# Minibinder variants against a DUF1048 domain-containing protein

The target was a DUF1048 domain-containing protein.

Target sequence: MSIHDIIEGKKQWRAHMARVKSLPPDYQIVYKEMQRYLFKVGPTGLTDGPLLPGIVDFFEEGAAEGKGVLELIGEDVAAFCDDLIKDSRTYADVYQESLGGKPGTAEK

Starting binder sequence: SEEALIDFFVEEDDLAYLKQEYRQAIADAYERGQISAAQFRRFARAWNRISGAFMRALAELPPESREGSNRRFVRAALRLVADVFRAR

All structures and effects on binding described here were computed, and none was tested by experiment.

## 1. Y30A and L78E

Binder Tyr30, on helix 2, lay against target Val94, Ser98 and Pro103, while binder Leu78, on helix 4, had no consistent target contact. The Y30A/L78E candidate was predicted to bind far less tightly than the starting design, which remained the baseline.

No reliable bound arrangement emerged. Alanine may have given up useful ring packing, or glutamate may have disturbed the binder's fold, but the two effects could not be separated.

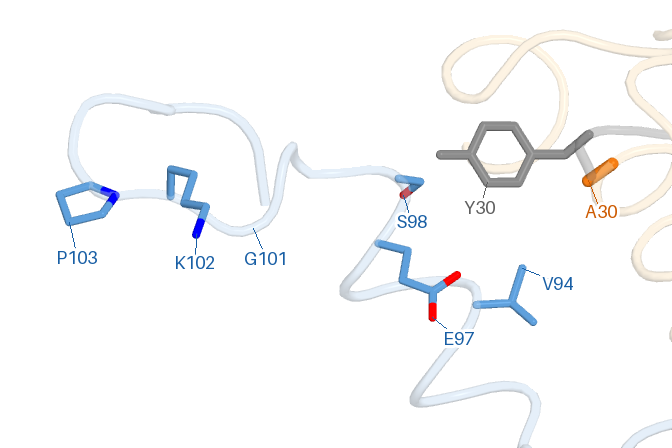
Y30A, with the old side chain in gray, the new one in orange, and target residues including Val94, Ser98 and Pro103 in blue. Here and below, any dashes link polar atoms that lie close in one sampled model; the text counts only contacts that most of the models share.

## 2. D13R

Binder Asp13, on helix 2, formed salt bridges with target Lys21 and Lys32, touched Met17, and hydrogen-bonded through its backbone to Trp13. The D13R candidate's affinity was estimated to be far lower than the baseline's, and the mutation was dropped.

The binder could not be placed on the target with confidence. Putting a long, positive side chain beside two lysines probably turned attraction into repulsion.

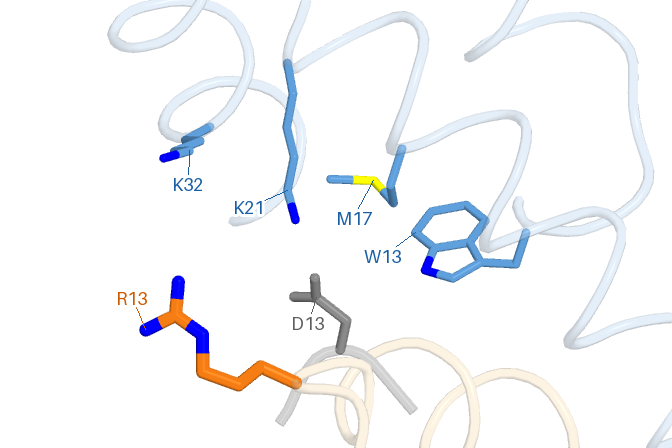
D13R beside target Trp13, Met17, Lys21 and Lys32.

## 3. Y22T and A25L

Neither Tyr22 nor Ala25, both on binder helix 2, kept a contact with the target. Together, Y22T and A25L increased the binder's predicted affinity, and both entered the baseline.

Leu25 reached target Met1 and Ile6, while Thr22 stayed out of contact. Binder Glu31 also gained packing against target Val94, as did binder Phe85 against target Ile6. Leucine plausibly covered a hydrophobic patch that alanine was too short to reach, although neither mutation was tested alone.

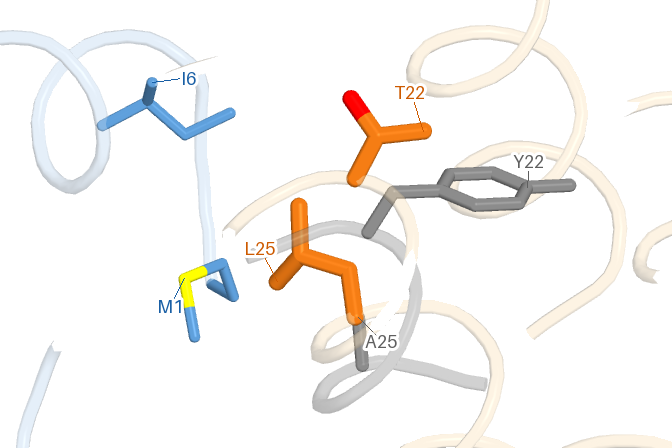
A25L and Y22T with target Met1 and Ile6.

## 4. L5H

Binder Leu5, on helix 1, rested against target Ile3 and Ile7. Here L5H lowered predicted binding, so leucine stayed.

His5 made no lasting contact, and the binder adopted a different pose. The polar imidazole was probably a poor partner for two isoleucines, whose side chains offer no hydrogen bonds to replace those it makes with water.

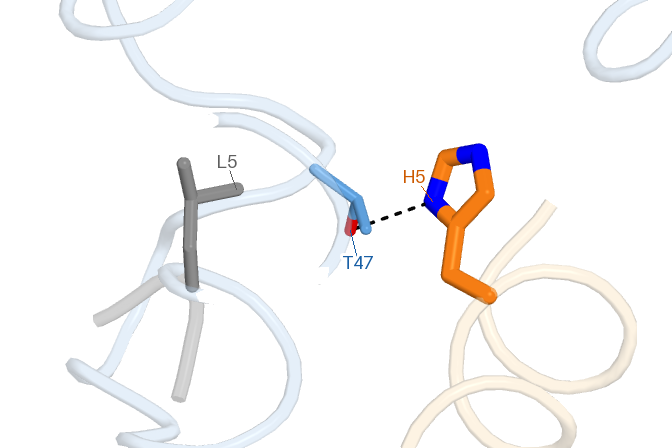
L5H with target Thr47, the old binder superimposed on the new pose.

## 5. R41A

Binder Arg41, on helix 3, lay along target Tyr95, Ser98 and Leu99 and hydrogen-bonded to both the backbone and side chain of Ser98. Following R41A, the complex was predicted to be much less stable, and the baseline was unchanged.

Ala41 only grazed target Tyr95, and binder Tyr30 lost contact with target Val94. Arginine appeared to do two jobs, packing with its long chain and donating hydrogen bonds from its tip, and a methyl group could replace neither.

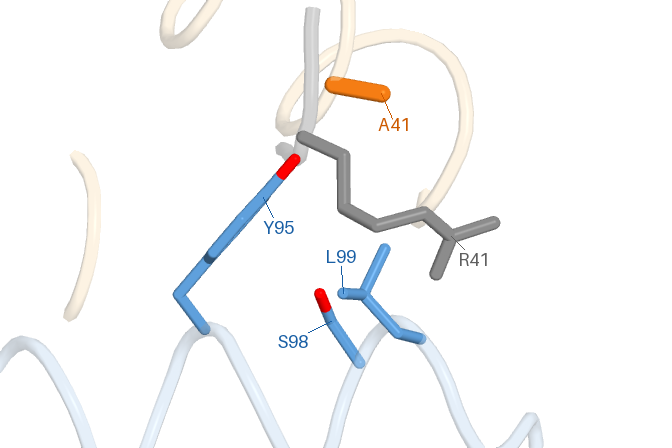
R41A facing target Tyr95, Ser98 and Leu99.

## 6. F73V

Binder Phe73, on helix 4, had no persistent contact with the target. The F73V candidate was predicted to bind more tightly than the baseline and replaced it.

Val73 did not engage the target either. Binder Tyr17 gained packing against target Ile6, while binder Leu5 and Asp13 lost theirs against target Ile3 and Met17, respectively. Binder Asp28 also no longer sat near the like-charged target Asp48. A small adjustment of the helices was possible, but no direct contact explained the gain.

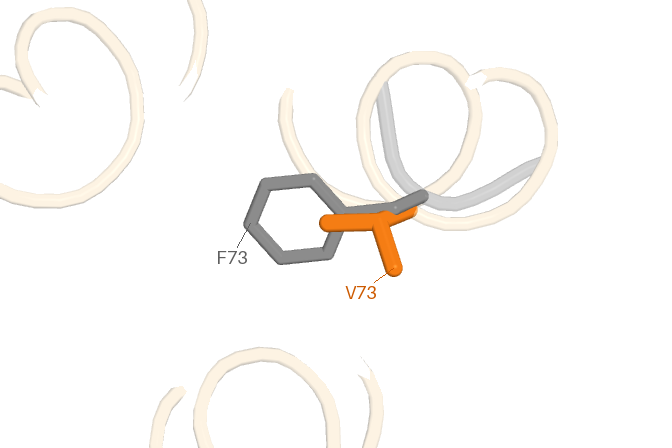
F73V, with no target residue near enough to be drawn.

## 7. V81Y

Binder Val81, on helix 4, touched target Ile6. The V81Y candidate's affinity was estimated to be lower than the baseline's, and valine was kept.

Tyr81 still met target Ile6, but binder Tyr17 lost both its packing and its hydrogen bond with that residue, and binder Phe85 lost target Ile3. The larger ring may have crowded a patch shared by several binder side chains.

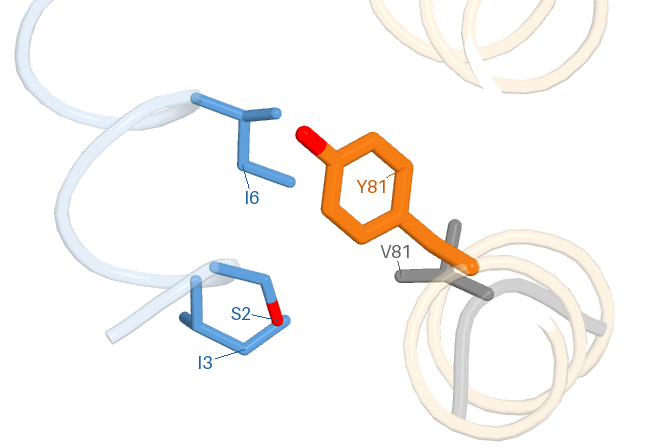
V81Y near target Ser2, Ile3 and Ile6.

## 8. F40N

Binder Phe40, on helix 3, sat against target Val94, Tyr95 and Ser98. The F40N mutation sharply decreased the binder's predicted affinity and was not retained.

Asn40 hydrogen-bonded to target Ser98, but the ring's packing was gone, and binder Arg41 lost its bond to the same serine's side chain. The new polar contact apparently fell well short of replacing the buried hydrophobic surface.

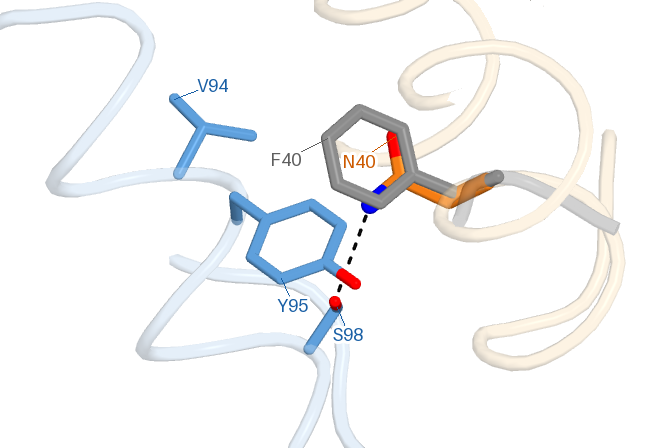
F40N opposite target Val94, Tyr95 and Ser98.

## 9. Y17W and F40H

Binder Tyr17, on helix 2, nestled among target Ile6, Gly9, Lys10, Trp13 and Thr47 and hydrogen-bonded to the backbone of Ile6 and Lys10. Binder Phe40 covered target Val94, Tyr95 and Ser98. Here Y17W with F40H greatly lowered predicted binding, and the baseline stood.

Both new rings kept their packing partners, but Trp17 lacked tyrosine's hydrogen bonds. His40 bonded to target Ser98 while binder Arg41 lost its bond to that side chain, as with Asn40. The salt bridge from binder Asp13 to target Lys21 also disappeared. Either mutation could have been responsible, and keeping rings in place did not seem sufficient when the polar contacts changed.

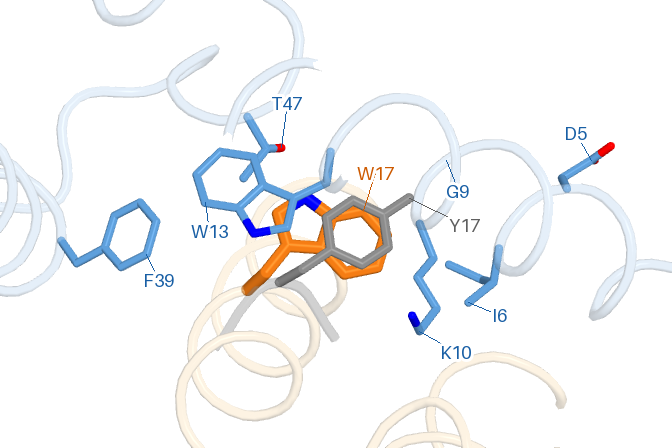
Y17W among target residues including Ile6, Gly9, Lys10, Trp13 and Thr47.

## 10. F8E and Y17R

Binder Phe8, on helix 1, leaned on target Ile7 and Lys10, with a hydrogen bond from its backbone to Lys10. Binder Tyr17 occupied the adjoining site around target Gly9, Lys10 and Trp13. Following F8E and Y17R, the modeled complex was far less stable, and neither mutation was kept.

The pose was too uncertain to assign contacts. Two aromatic residues had become charged, which probably sacrificed packing, and Arg17 may also have been repelled by target Lys10 and Arg14.

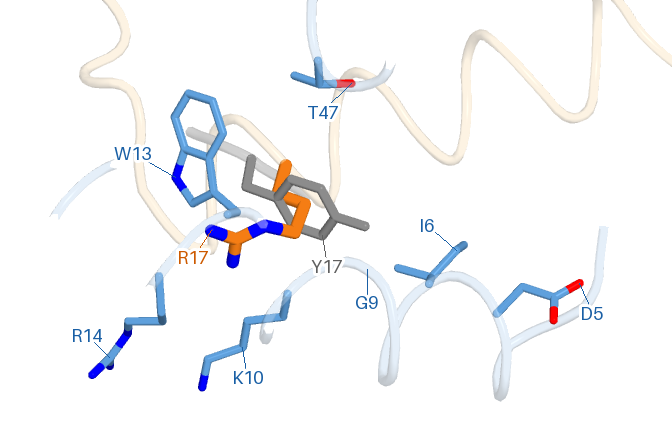
Y17R, with the variant superimposed on the earlier design's pose, near target Ile6, Lys10, Trp13 and Arg14.

## 11. F85E

Binder Phe85, on helix 4, contacted target Met1, Ser2 and Ile3. The F85E candidate was predicted to bind more tightly and became the baseline.

Glu85 kept contact with target Ile3 and added a hydrogen bond to its backbone. Binder Val81 shifted from target Ile6 to Ile3, and binder Glu21 picked up Ile6, though it also approached the like-charged target Asp48. Backbone NH groups near the start of a helix often lack partners, which may explain why a carboxylate suited this spot.

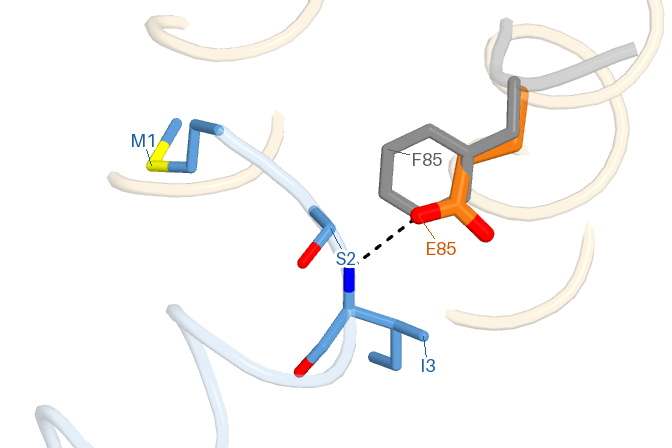
F85E beside target Met1, Ser2 and Ile3.

## 12. G33M

Binder Gly33, in the loop between helices 2 and 3, only brushed target Thr105. The G33M candidate's affinity was estimated to be lower than the baseline's, so glycine remained.

Met33 found no stable partner on the target, and the contacts did not explain the loss. The turn may have relied on backbone angles that glycine adopts more easily than other residues.

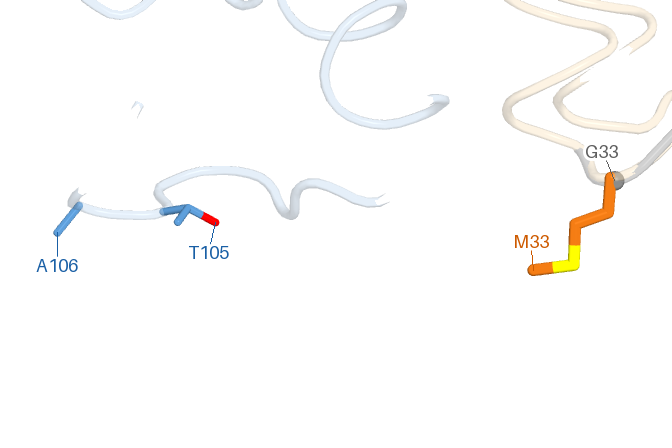
G33M near target Thr105 and Ala106.

## 13. Y30F

In the baseline, binder Tyr30 touched target Val94 and Ser98. The Y30F mutation left predicted affinity about the same and was not adopted.

Phe30 kept both contacts and also reached target Pro103. The hydroxyl therefore seemed dispensable, with the ring supplying the packing. This was consistent with the first candidate, without showing that Y30A had caused that decline.

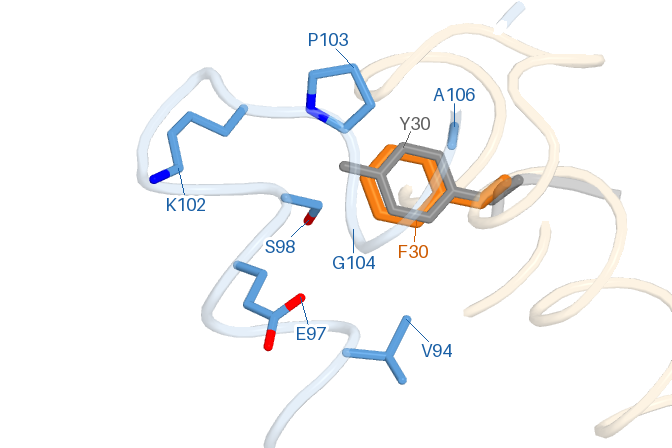
Y30F with target residues including Val94, Ser98 and Pro103.

## 14. F9S and F40Y

Binder Phe9, on helix 1, covered target Ile6 and Ile7, and binder Phe40 met target Val94, Tyr95 and Ser98. Here F9S with F40Y lowered predicted binding, and both were discarded.

Tyr40 preserved the old packing partners, whereas Ser9 fell out of contact. Binder Phe8 lost target Ile7, binder Glu85 lost its packing against target Ile3, and binder Asp14 lost its salt bridge to target Lys10. The pattern suggested that the small, polar serine loosened helix 1, although a cost from tyrosine's hydroxyl could not be excluded.

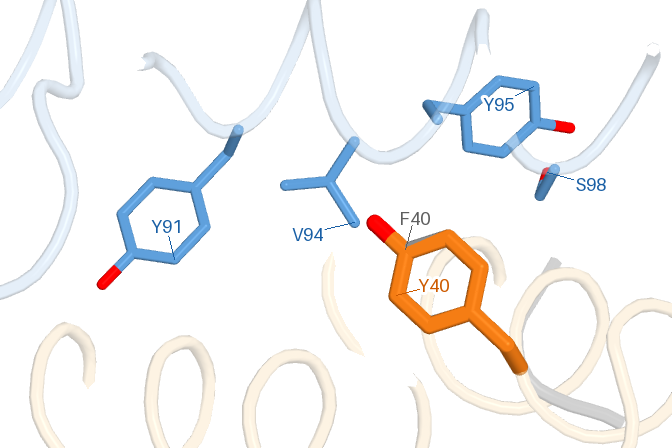
F40Y with target Tyr91, Val94, Tyr95 and Ser98.

## 15. L5F and F8S

Binder Leu5 and Phe8 both touched target Ile7, and Phe8 also lay against target Lys10. Following L5F and F8S, the complex was predicted to be less stable, and the baseline was kept.

Phe5 contacted target Ile3 and Ile7. Ser8 retained the backbone hydrogen bond to target Lys10 and added one from its side chain, but the ring's packing was lost. Binder Phe9 also lost target Ile7, and binder Asp14 lost its salt bridge to target Lys10. These losses plausibly outweighed the new contacts, though neither mutation was isolated.

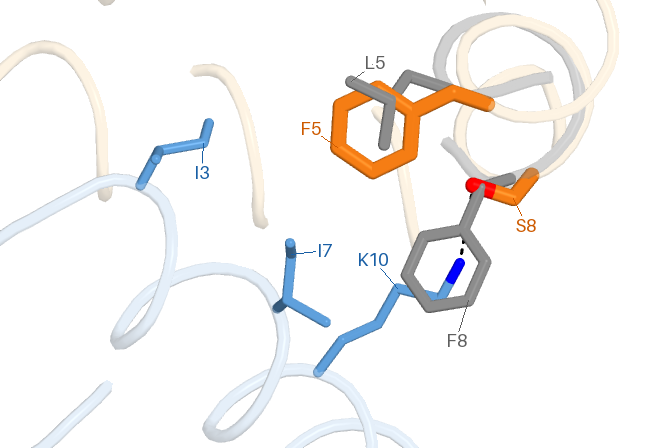
F8S and L5F against target Ile3, Ile7 and Lys10.

## 16. Y17V and D28I

Binder Tyr17 contacted target Ile6, Gly9, Lys10, Trp13 and Thr47 and bonded to the target backbone, while binder Asp28, farther along helix 2, scarcely reached target Met1. The Y17V/D28I candidate was predicted to bind far less tightly than the baseline and was set aside.

Val17 reached only target Trp13, and Ile28 had no regular contact. Binder Asp13 lost its bonds to target Trp13 and Lys21, and binder Glu85 lost its bond to target Ile3. Valine was probably too short to fill the tyrosine site, although D28I may have contributed.

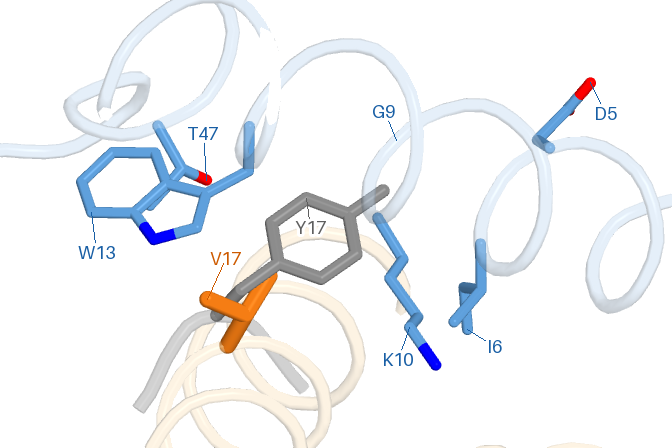
Y17V among target Asp5, Ile6, Gly9, Lys10, Trp13 and Thr47.

## Final design and target preferences

The best design was candidate 11, carrying Y22T, A25L, F73V and F85E. It was predicted to bind far better than the starting design, with a confidently modeled interface.

Final binder sequence: SEEALIDFFVEEDDLAYLKQETRQLIADAYERGQISAAQFRRFARAWNRISGAFMRALAELPPESREGSNRRVVRAALRLVADVERAR

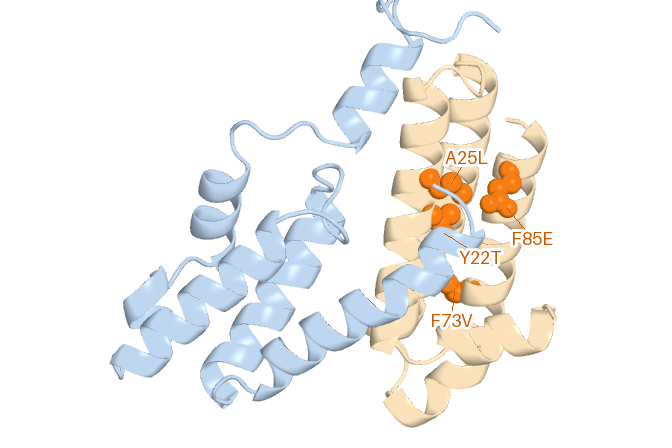
The whole final complex, with the target in pale blue, the binder in pale orange, and side chains that differ from the start as orange spheres.

Along the target's N-terminal region, the predictions favored hydrophobic binder residues at positions 5, 8, 9, 25 and 81, covering target Met1, Ile3, Ile6 and Ile7. Tyrosine at binder position 17 combined broad packing with hydrogen bonds to the target backbone. Every candidate lacking it fared far worse, though each carried a second mutation. Acidic residues suited binder position 13, facing target Lys21, and position 85, facing the backbone of target Ile3.

At the patch formed by target Val94, Tyr95, Ser98 and Leu99, the predictions favored binder Phe40 and Arg41, with either tyrosine or phenylalanine at position 30. Outside the main contacts, they preferred the binder's Gly33 to methionine and Val73 to phenylalanine.

The predictions argued against a positive charge at binder position 13, a bulky ring at 81, and shortening Arg41 to alanine. They also disfavored polar replacements at binder positions 5 and 40 and, on the evidence of paired mutations, at 8 and 9, even where the replacement gained a hydrogen bond.